# Nanobody substitutions against a Sutterella HicB domain antitoxin

The target is a HicB domain protein from Sutterella, the antitoxin component of a toxin-antitoxin system.

Target sequence: MFAYRVGFPGWKIAARLGLPLKIRVFVVYDEESKMLVAECNDFQPYLGIVTEGETFEELQKKVEECCELAMEEAFKTATINQSIRPNMTLVAALP

Starting nanobody, numbered sequentially rather than by an antibody scheme: EVQLVESGGGVVQPGGSLRLSCVASRITDDLSEMAWYRQTPGNQRDWLATIPRSGRTNYADSVKGRFTVSRDNAKNTVYLQMNSLRPEDTALYYCRDFYHGYWGQGTLVTVSS

This is the structural model for those sequences.
């Protein structure tokens, strides 16, 4: 199924038309905190997402919550009830 | 419940530096992701940076390289170090508790000769 990338030209129009959206999420494991850290820049300049979780399941839930907040920032209103599909990519990087 | 208080604002010359603090109180749980924003009169607030408990910060392009965010989890405090300040950085600066949506009252930064 096709999904429109957040941050591409016209993505806010695509969202208002009800097209599914997708985002790119990069995940690293931070050795000092022992947390998985997720980062997404697709919603900039409205909001830069960074959040963390002890498990991948917790992390995915937090990313989804951050996306809801980012959508509110981007549209300045109102519930855009939209399905967003995070593409979670583990990046092997030192903290 | 969280109460956020920003401090450290003031008047500074272009090229100068300033360090803002945001102290959280009346909290029942540890702080999670915290963010800095700023607002000029007549405009919507601008997101500047988000910092989770681990300290791995995401910055807006407009401030990357000039501003640094840090936090002291034991003191429930988040800092914004602002370097190479420009007149366009003049604004009311706010911190925000990301998950609970609470805002501070703001601290004014004026960059002027």
């Amino acid at each position: 199924m096709f999904a429109y990338r957040v941050g591409f030209p016209g993505w806010k129009i695509a969202a208002r038309l009800g097209l599914p959206l997708k985002i790119r999420v990069f995940v690293v494991y931070d050795e000092e905190s022992k947390m998985l850290v997720a980062e997404c820049n697709d919603f900039q300049p409205y909001l830069g997402i960074v959040t963390e979780g002890e498990t991948f399941e917790e992390l995915q839930k937090k990313v989804e919550e951050c996306c809801e907040l980012a959508m509110e920032e981007a549209f300045k209103t109102a519930t855009i009830n939209q399905s967003i599909r995070p593409n979670m990519t583990l990046v092997a990087a030192l903290p | 419940e969280v109460q956020l208080v920003e401090s450290g604002g003031g008047v500074v010359q272009p090229g100068g530096s300033l360090r803002l603090s945001c102290v959280a109180s009346r909290i029942t749980d540890d702080l999670s992701e915290m963010a800095w924003y700023r607002q000029t009169p007549g405009n919507q607030r601008d997101w500047l940076a988000t910092i989770p408990r681990s300290g791995r910060t995401n910055y807006a392009d407009s401030v990357k390289g000039r501003f640094t965010v840090s936090r002291d989890n034991a003191k429930n405090t988040v800092y914004l170090q602002m370097n190479s300040l420009r007149p366009e950085d003049t604004a009311l600066y706010y911190c925000r508790d990301f998950y609970h949506g609470y805002w501070g009252q703001g601290t004014l930064v004026t960059v002027s000769s």

All structures and all verdicts on whether a substitution helps, harms or maintains binding come from computation, not measurement.

## CDR2 and the target's strands and loops

Step 1 introduces p.Asn58Tyr into the starting nanobody, which serves as the reference until a variant improves on it. Asn58 hydrogen-bonds to the target's Asn41, Gln44 and Ile49 backbone, and lies against Gly48 and Val50. The variant is predicted to bind far more weakly. It cannot be placed reliably on the target, so its contacts are unknown. A bulky ring probably cannot reproduce the bonds of a compact amide.

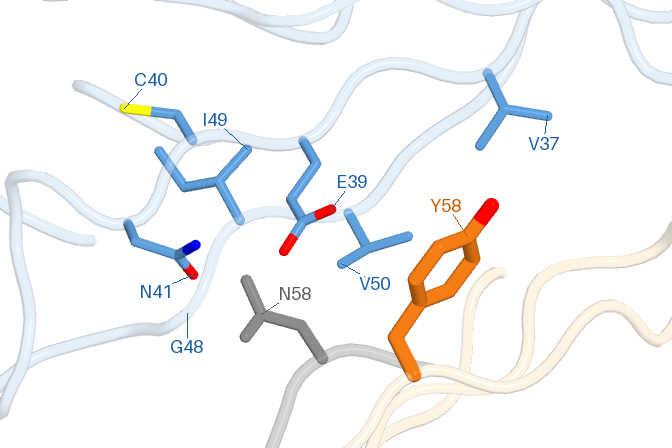
Close-up of p.Asn58Tyr with target Asn41, Gly48, Ile49 and Val50, showing the old side chain in gray, the new one in orange and target residues in blue. Here and below, any dashes link polar atoms that lie close in one sampled model; the text counts only contacts that most of the models share.

Step 2 tests p.Ser54Phe. Ser54 bonds to the target's Glu52 through both its backbone and its hydroxyl. The substitution is predicted to destabilize the complex severely. Again no dependable binding geometry emerges. Phenylalanine has no hydroxyl to offer the carboxylate and may also crowd the site.

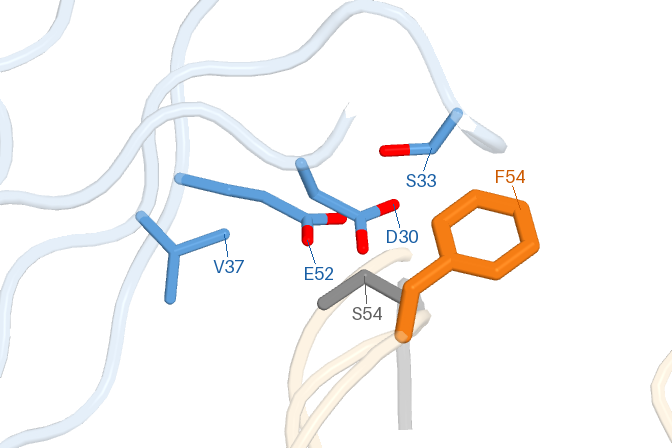
Close-up of p.Ser54Phe with target Asp30, Ser33, Val37 and Glu52.

In step 3, p.Thr50Ile replaces a threonine that touches the target's Val50 and hydrogen-bonds to its Gly48 backbone. This is predicted to weaken binding. Isoleucine still meets Val50 but cannot make the hydrogen bond, and the binder's Asn58 loses its bonds to target Gln44 and Ile49. That wider disturbance may outweigh a new salt bridge between binder Glu33 and target Lys62.

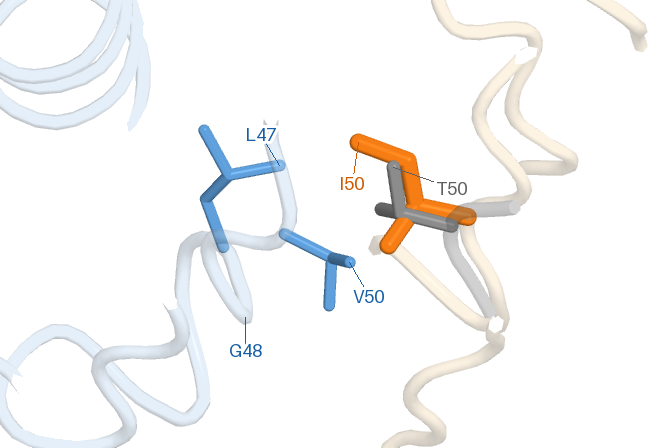
Close-up of p.Thr50Ile with target Leu47, Gly48 and Val50.

Step 4 makes p.Tyr59Lys, where the tyrosine only grazes the target's Gln44. Predicted binding is essentially unchanged, and the reference stays. Lysine is just as marginal a neighbor to Gln44, which suggests that the ring contributes little directly.

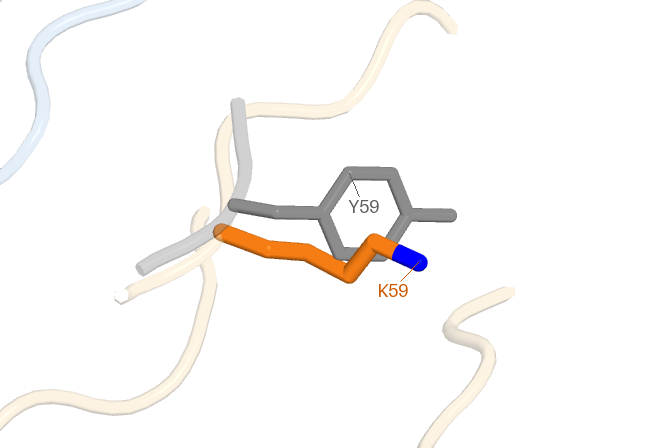
Close-up of p.Tyr59Lys, with no target residue near enough to be drawn.

## CDR3 and the helical face

Step 5 brings p.Arg96Lys to a residue that forms a salt bridge with the target's Glu73. The variant is predicted to bind about as well and is not adopted. Lysine keeps the bridge, although binder Glu33 loses a hydrogen bond to the target's Glu52 backbone. Either long, positive side chain seems to serve.

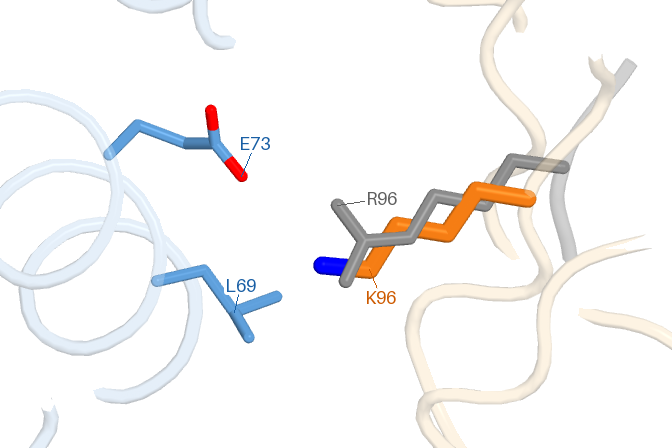
Close-up of p.Arg96Lys with target Leu69 and Glu73.

Step 6, p.Arg96Phe, exchanges the same partner of target Glu73 for an aromatic residue. It is predicted to diminish binding. The ring only brushes the target's Leu69, and binder Arg45 now sits near the like-charged target Lys76. So faint a nonpolar contact is probably poor payment for a lost ion pair.

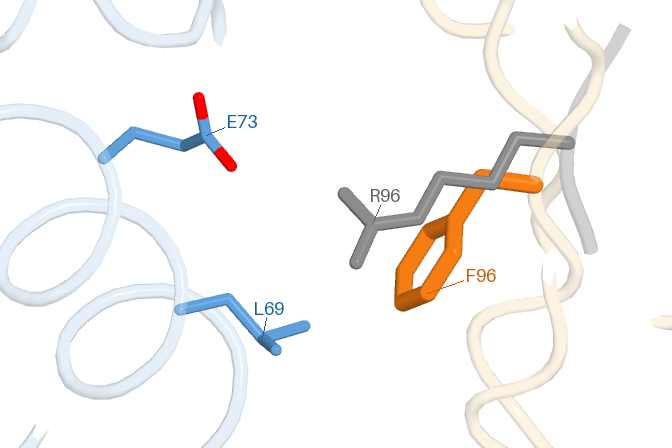
Close-up of p.Arg96Phe with target Leu69 and Glu73.

Step 7 applies p.Tyr99Phe, removing the hydroxyl from a ring that rests against the target's Lys62. The variant is predicted to bind more tightly and becomes the reference. Phe99 contacts target Lys62, Glu65 and Cys66, and binder Glu33 gains a salt bridge to Lys62. Without a hydroxyl that needs water or a bonding partner, the ring may settle more fully against the helix. The gain comes even though binder Thr50 loses its bond to target Gly48 and binder Arg96 its bridge to target Glu73, so neither link appears indispensable by itself.

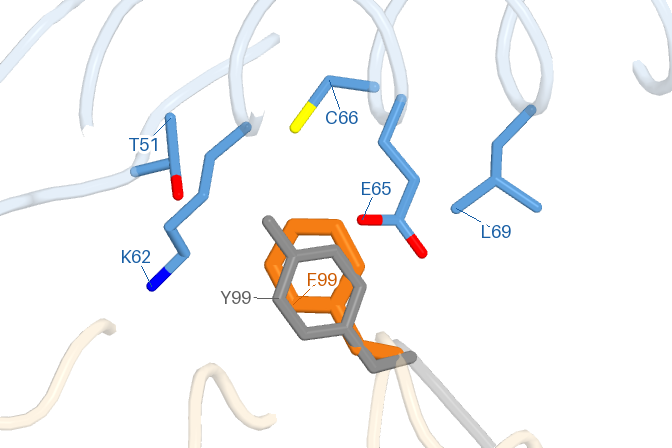
Close-up of p.Tyr99Phe with target Lys62, Glu65, Cys66 and Leu69.

## The edge of CDR2

Step 8 is p.Tyr59Met. In the current reference, Tyr59 hydrogen-bonds through its backbone to the target's Gln44. The substitution is predicted to boost binding, and Met59 is carried forward alongside Phe99. Methionine makes the same backbone bond and adds nothing new, so the contacts do not explain the gain.

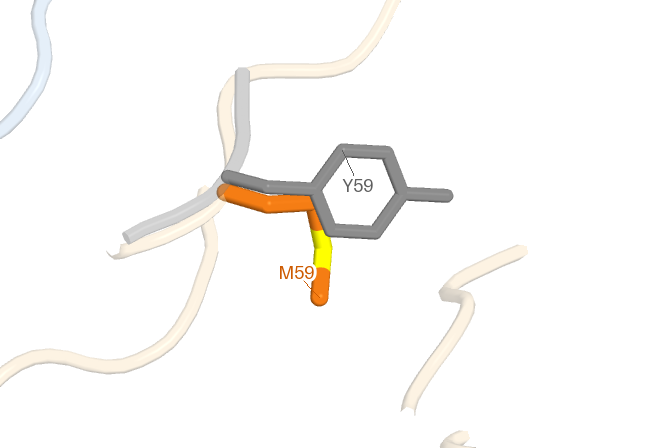
Close-up of p.Tyr59Met, with no target residue near enough to be drawn.

## CDR3 around target Cys66 and Leu69

Step 9, p.Phe99Tyr, restores the hydroxyl to the ring lying against target Lys62, Glu65 and Cys66. The variant is predicted to bind worse. Tyrosine keeps the first two contacts but not Cys66, and the backbones of binder Met59 and Asp61 release target Gln44. Binder Thr50 regains its bond to target Gly48, evidently without making up the difference. As in step 7, the site seems to prefer a wholly nonpolar ring.

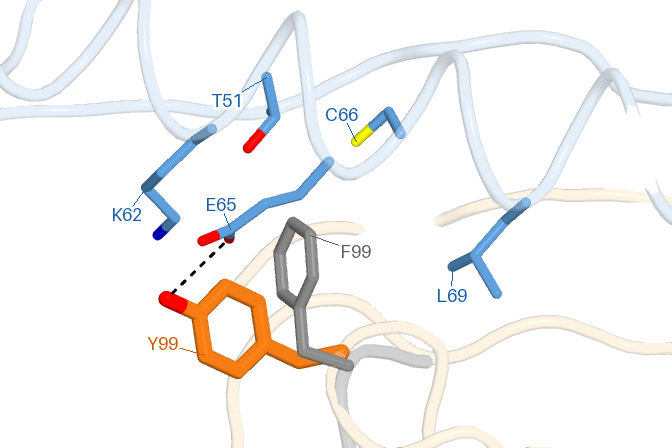
Close-up of p.Phe99Tyr with target Lys62, Glu65, Cys66 and Leu69.

In step 10, p.Phe99Val puts a small branched side chain in place of that ring and its three helical contacts. This is predicted to destabilize the complex. Valine makes no lasting contact with the target, and the same two bonds to target Gln44 disappear, although binder Ser32 picks up a hydrogen bond to target Lys62. Nonpolar character is apparently insufficient without the reach to meet the helix.

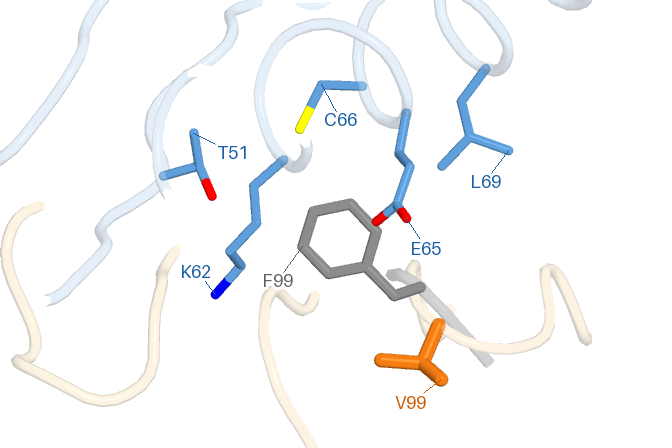
Close-up of p.Phe99Val with target Lys62, Glu65, Cys66 and Leu69.

Step 11 moves next door with p.Phe98Leu. Phe98 nestles against the target's Leu47, Cys66 and Leu69, a hydrophobic patch. The substitution is predicted to leave binding about the same, so the reference keeps phenylalanine. Leucine only skims Leu47 and Leu69, but binder Phe99 now reaches Leu69 as well. A sizable nonpolar residue may suffice when its neighbor helps cover the patch.

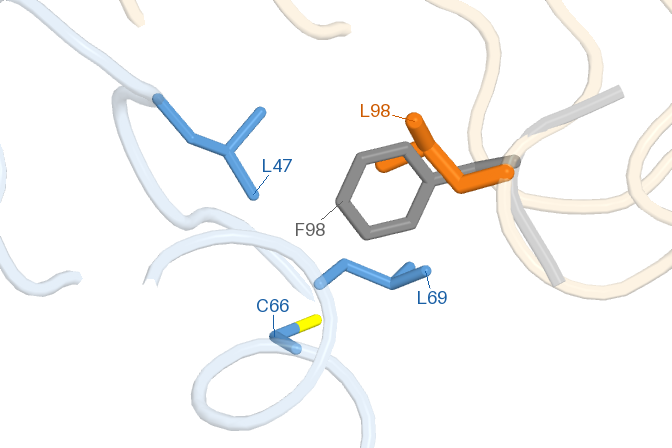
Close-up of p.Phe98Leu with target Leu47, Cys66 and Leu69.

Step 12 tests p.Arg96Tyr; in the present reference, the arginine again bridges to target Glu73. The variant is predicted to bind more weakly. Tyrosine makes only glancing contact with target Leu69. Binder Arg45 pairs with Glu73 instead, but binder Phe99 loses target Cys66, and both backbone bonds to target Gln44 go. With lysine tolerated and two aromatics disfavored, position 96 appears to suit a flexible, positive side chain.

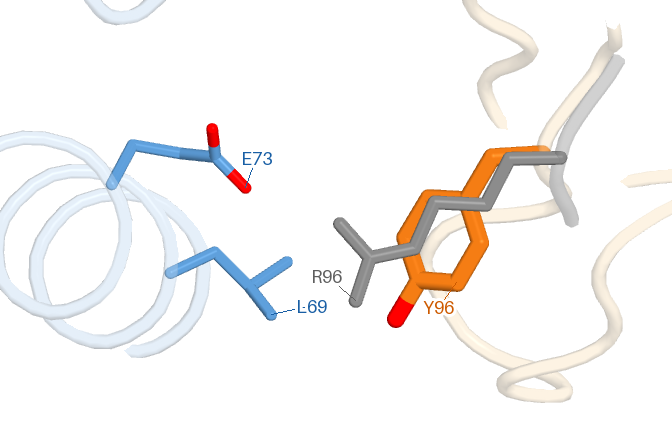
Close-up of p.Arg96Tyr with target Leu69 and Glu73.

Step 13, p.Phe98Ser, swaps the ring covering target Leu47, Cys66 and Leu69 for a small polar group. It is predicted to weaken binding greatly. Serine retains just a trace of contact with Leu69. Binder Phe99 also loses target Lys62, and binder Glu33 its bond to the target's Glu52 backbone. Leaving the patch uncovered probably unsettles the surrounding interface too.

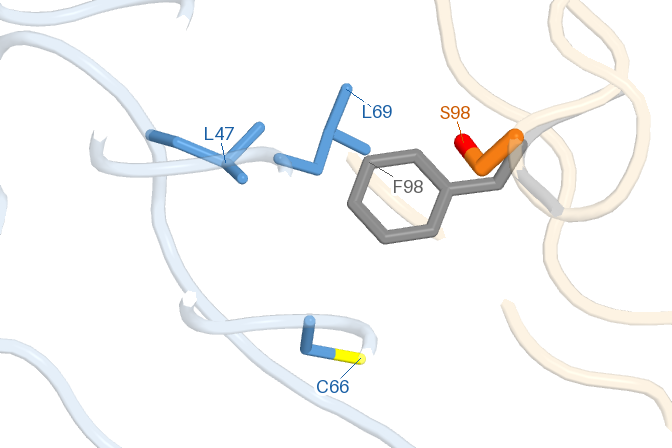
Close-up of p.Phe98Ser with target Leu47, Cys66 and Leu69.

Step 14 offers the same three target residues an amide in place of the ring, through p.Phe98Asn. This is predicted to diminish binding. Asparagine lies against Leu69 alone, and binder Glu33 loses both its bond to the target's Glu52 backbone and its bridge to target Lys62. Asparagine is close to leucine in size, so their different outcomes point to polarity as the drawback. Its extra bulk may explain why it costs less than serine.

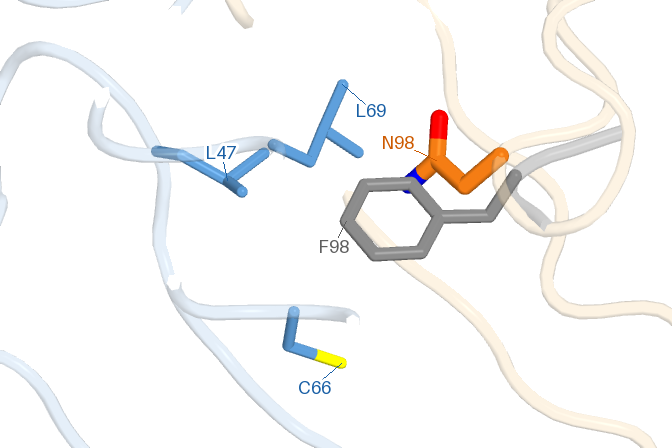
Close-up of p.Phe98Asn with target Leu47, Cys66 and Leu69.

## CDR1 and CDR3 around target Lys62

Step 15 introduces p.Ser32Glu in CDR1, where the serine has no consistent contact with the target. The substitution is predicted to strengthen binding, and Glu32 joins Met59 and Phe99 in the reference. It forms a salt bridge with target Lys62, while binder Trp47 gives up its contact with target Gln44. Glutamate likely supplies both the length and the charge to engage a lysine that binder Glu33 already pairs with.

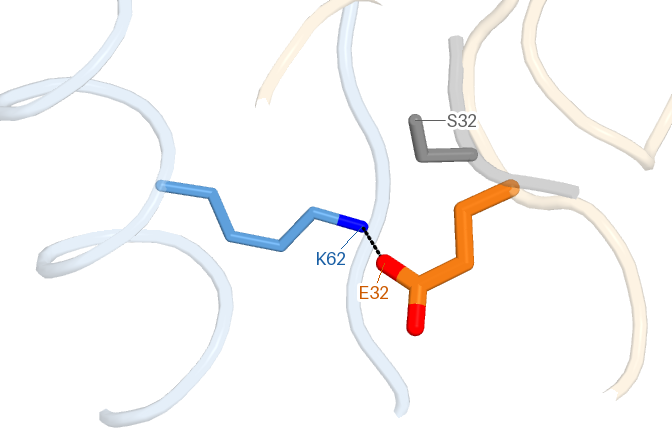
Close-up of p.Ser32Glu with target Lys62.

Step 16 applies p.Phe99Tyr to this reference, in which Phe99 touches target Lys62, Glu65, Cys66 and Leu69. The variant is predicted to bind much worse. Tyrosine holds only Lys62 and Glu65, and binder Met59 loses its bond to target Gln44. Contacts gained elsewhere, including binder Tyr37 against target Glu73, do not compensate. The penalty may exceed that of step 9 because the ring now has two nonpolar contacts to lose.

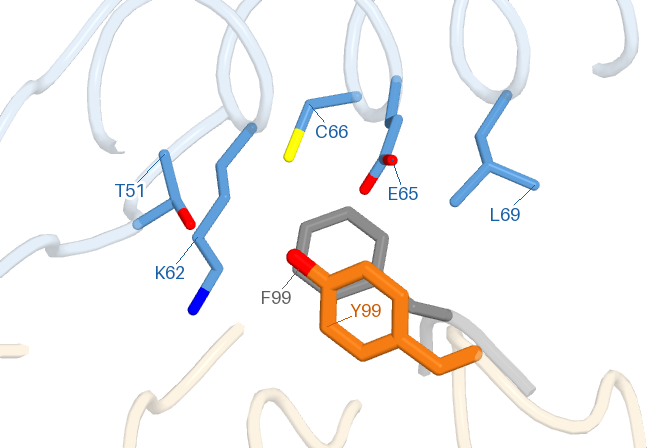
Close-up of p.Phe99Tyr with target Lys62, Glu65, Cys66 and Leu69.

Step 17, p.Glu32Arg, reverses the charge of a residue paired with target Lys62. It is predicted to destabilize the complex markedly. Arginine finds a salt bridge with target Glu65, but it also presses its positive charge close to Lys62, and binder Glu33 loses its own bridge to that lysine. Repulsion and two lost ion pairs probably outweigh the one gained.

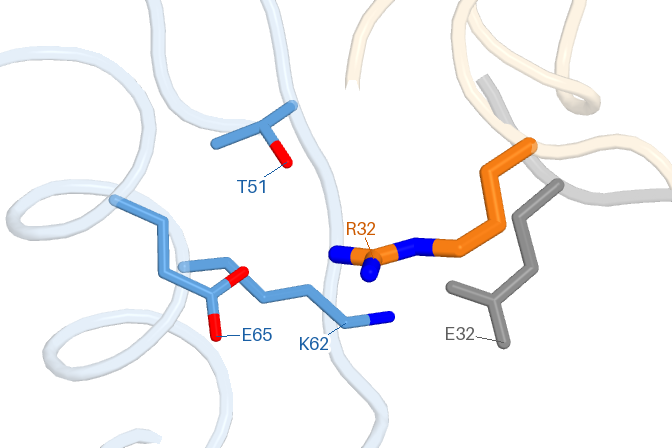
Close-up of p.Glu32Arg with target Thr51, Lys62 and Glu65.

## The whole interface

The best design is the reference from step 15, carrying p.Ser32Glu, p.Tyr59Met and p.Tyr99Phe. It is predicted to bind far more tightly than the starting nanobody, and its interface is modelled with confidence.

Final sequence: EVQLVESGGGVVQPGGSLRLSCVASRITDDLEEMAWYRQTPGNQRDWLATIPRSGRTNMADSVKGRFTVSRDNAKNTVYLQMNSLRPEDTALYYCRDFFHGYWGQGTLVTVSS

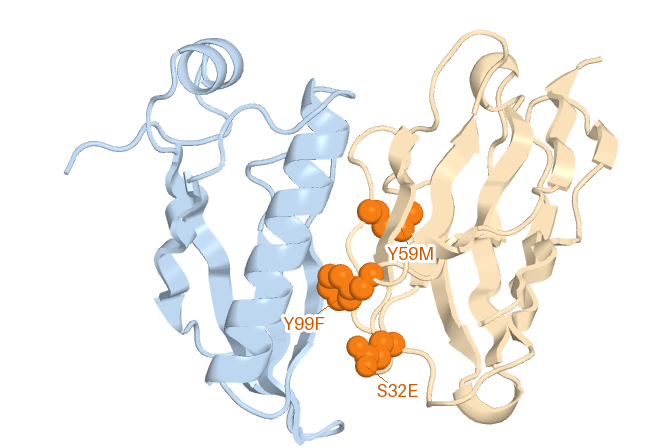
The final complex, with the target in pale blue, the binder in pale orange and the side chains that differ from the start as orange spheres.

On the target's helical face, the predictions favor nonpolar cover with acidic residues beside it. Binder position 98 needs a large hydrophobic side chain, phenylalanine or leucine, over target Leu47 and Leu69. Position 99 does best with phenylalanine, which reaches target Cys66 and Leu69. Glutamate at 32, next to the original Glu33, complements target Lys62. Arginine or lysine is preferred at 96, near target Glu73, although that bridge comes and goes and is absent from the final model.

Along the target's strands and loops, the predictions favor keeping the small polar residues of CDR2: Ser54 at target Glu52, Asn58 at target Asn41 and the Ile49 backbone, and Thr50 against target Val50. Methionine is favored at 59, for reasons the contacts leave open.

The choices to avoid, by these predictions, are aromatic rings at binder positions 54, 58 and 96, isoleucine at 50, polar residues at 98, tyrosine or a short side chain at 99, and a positive charge at 32.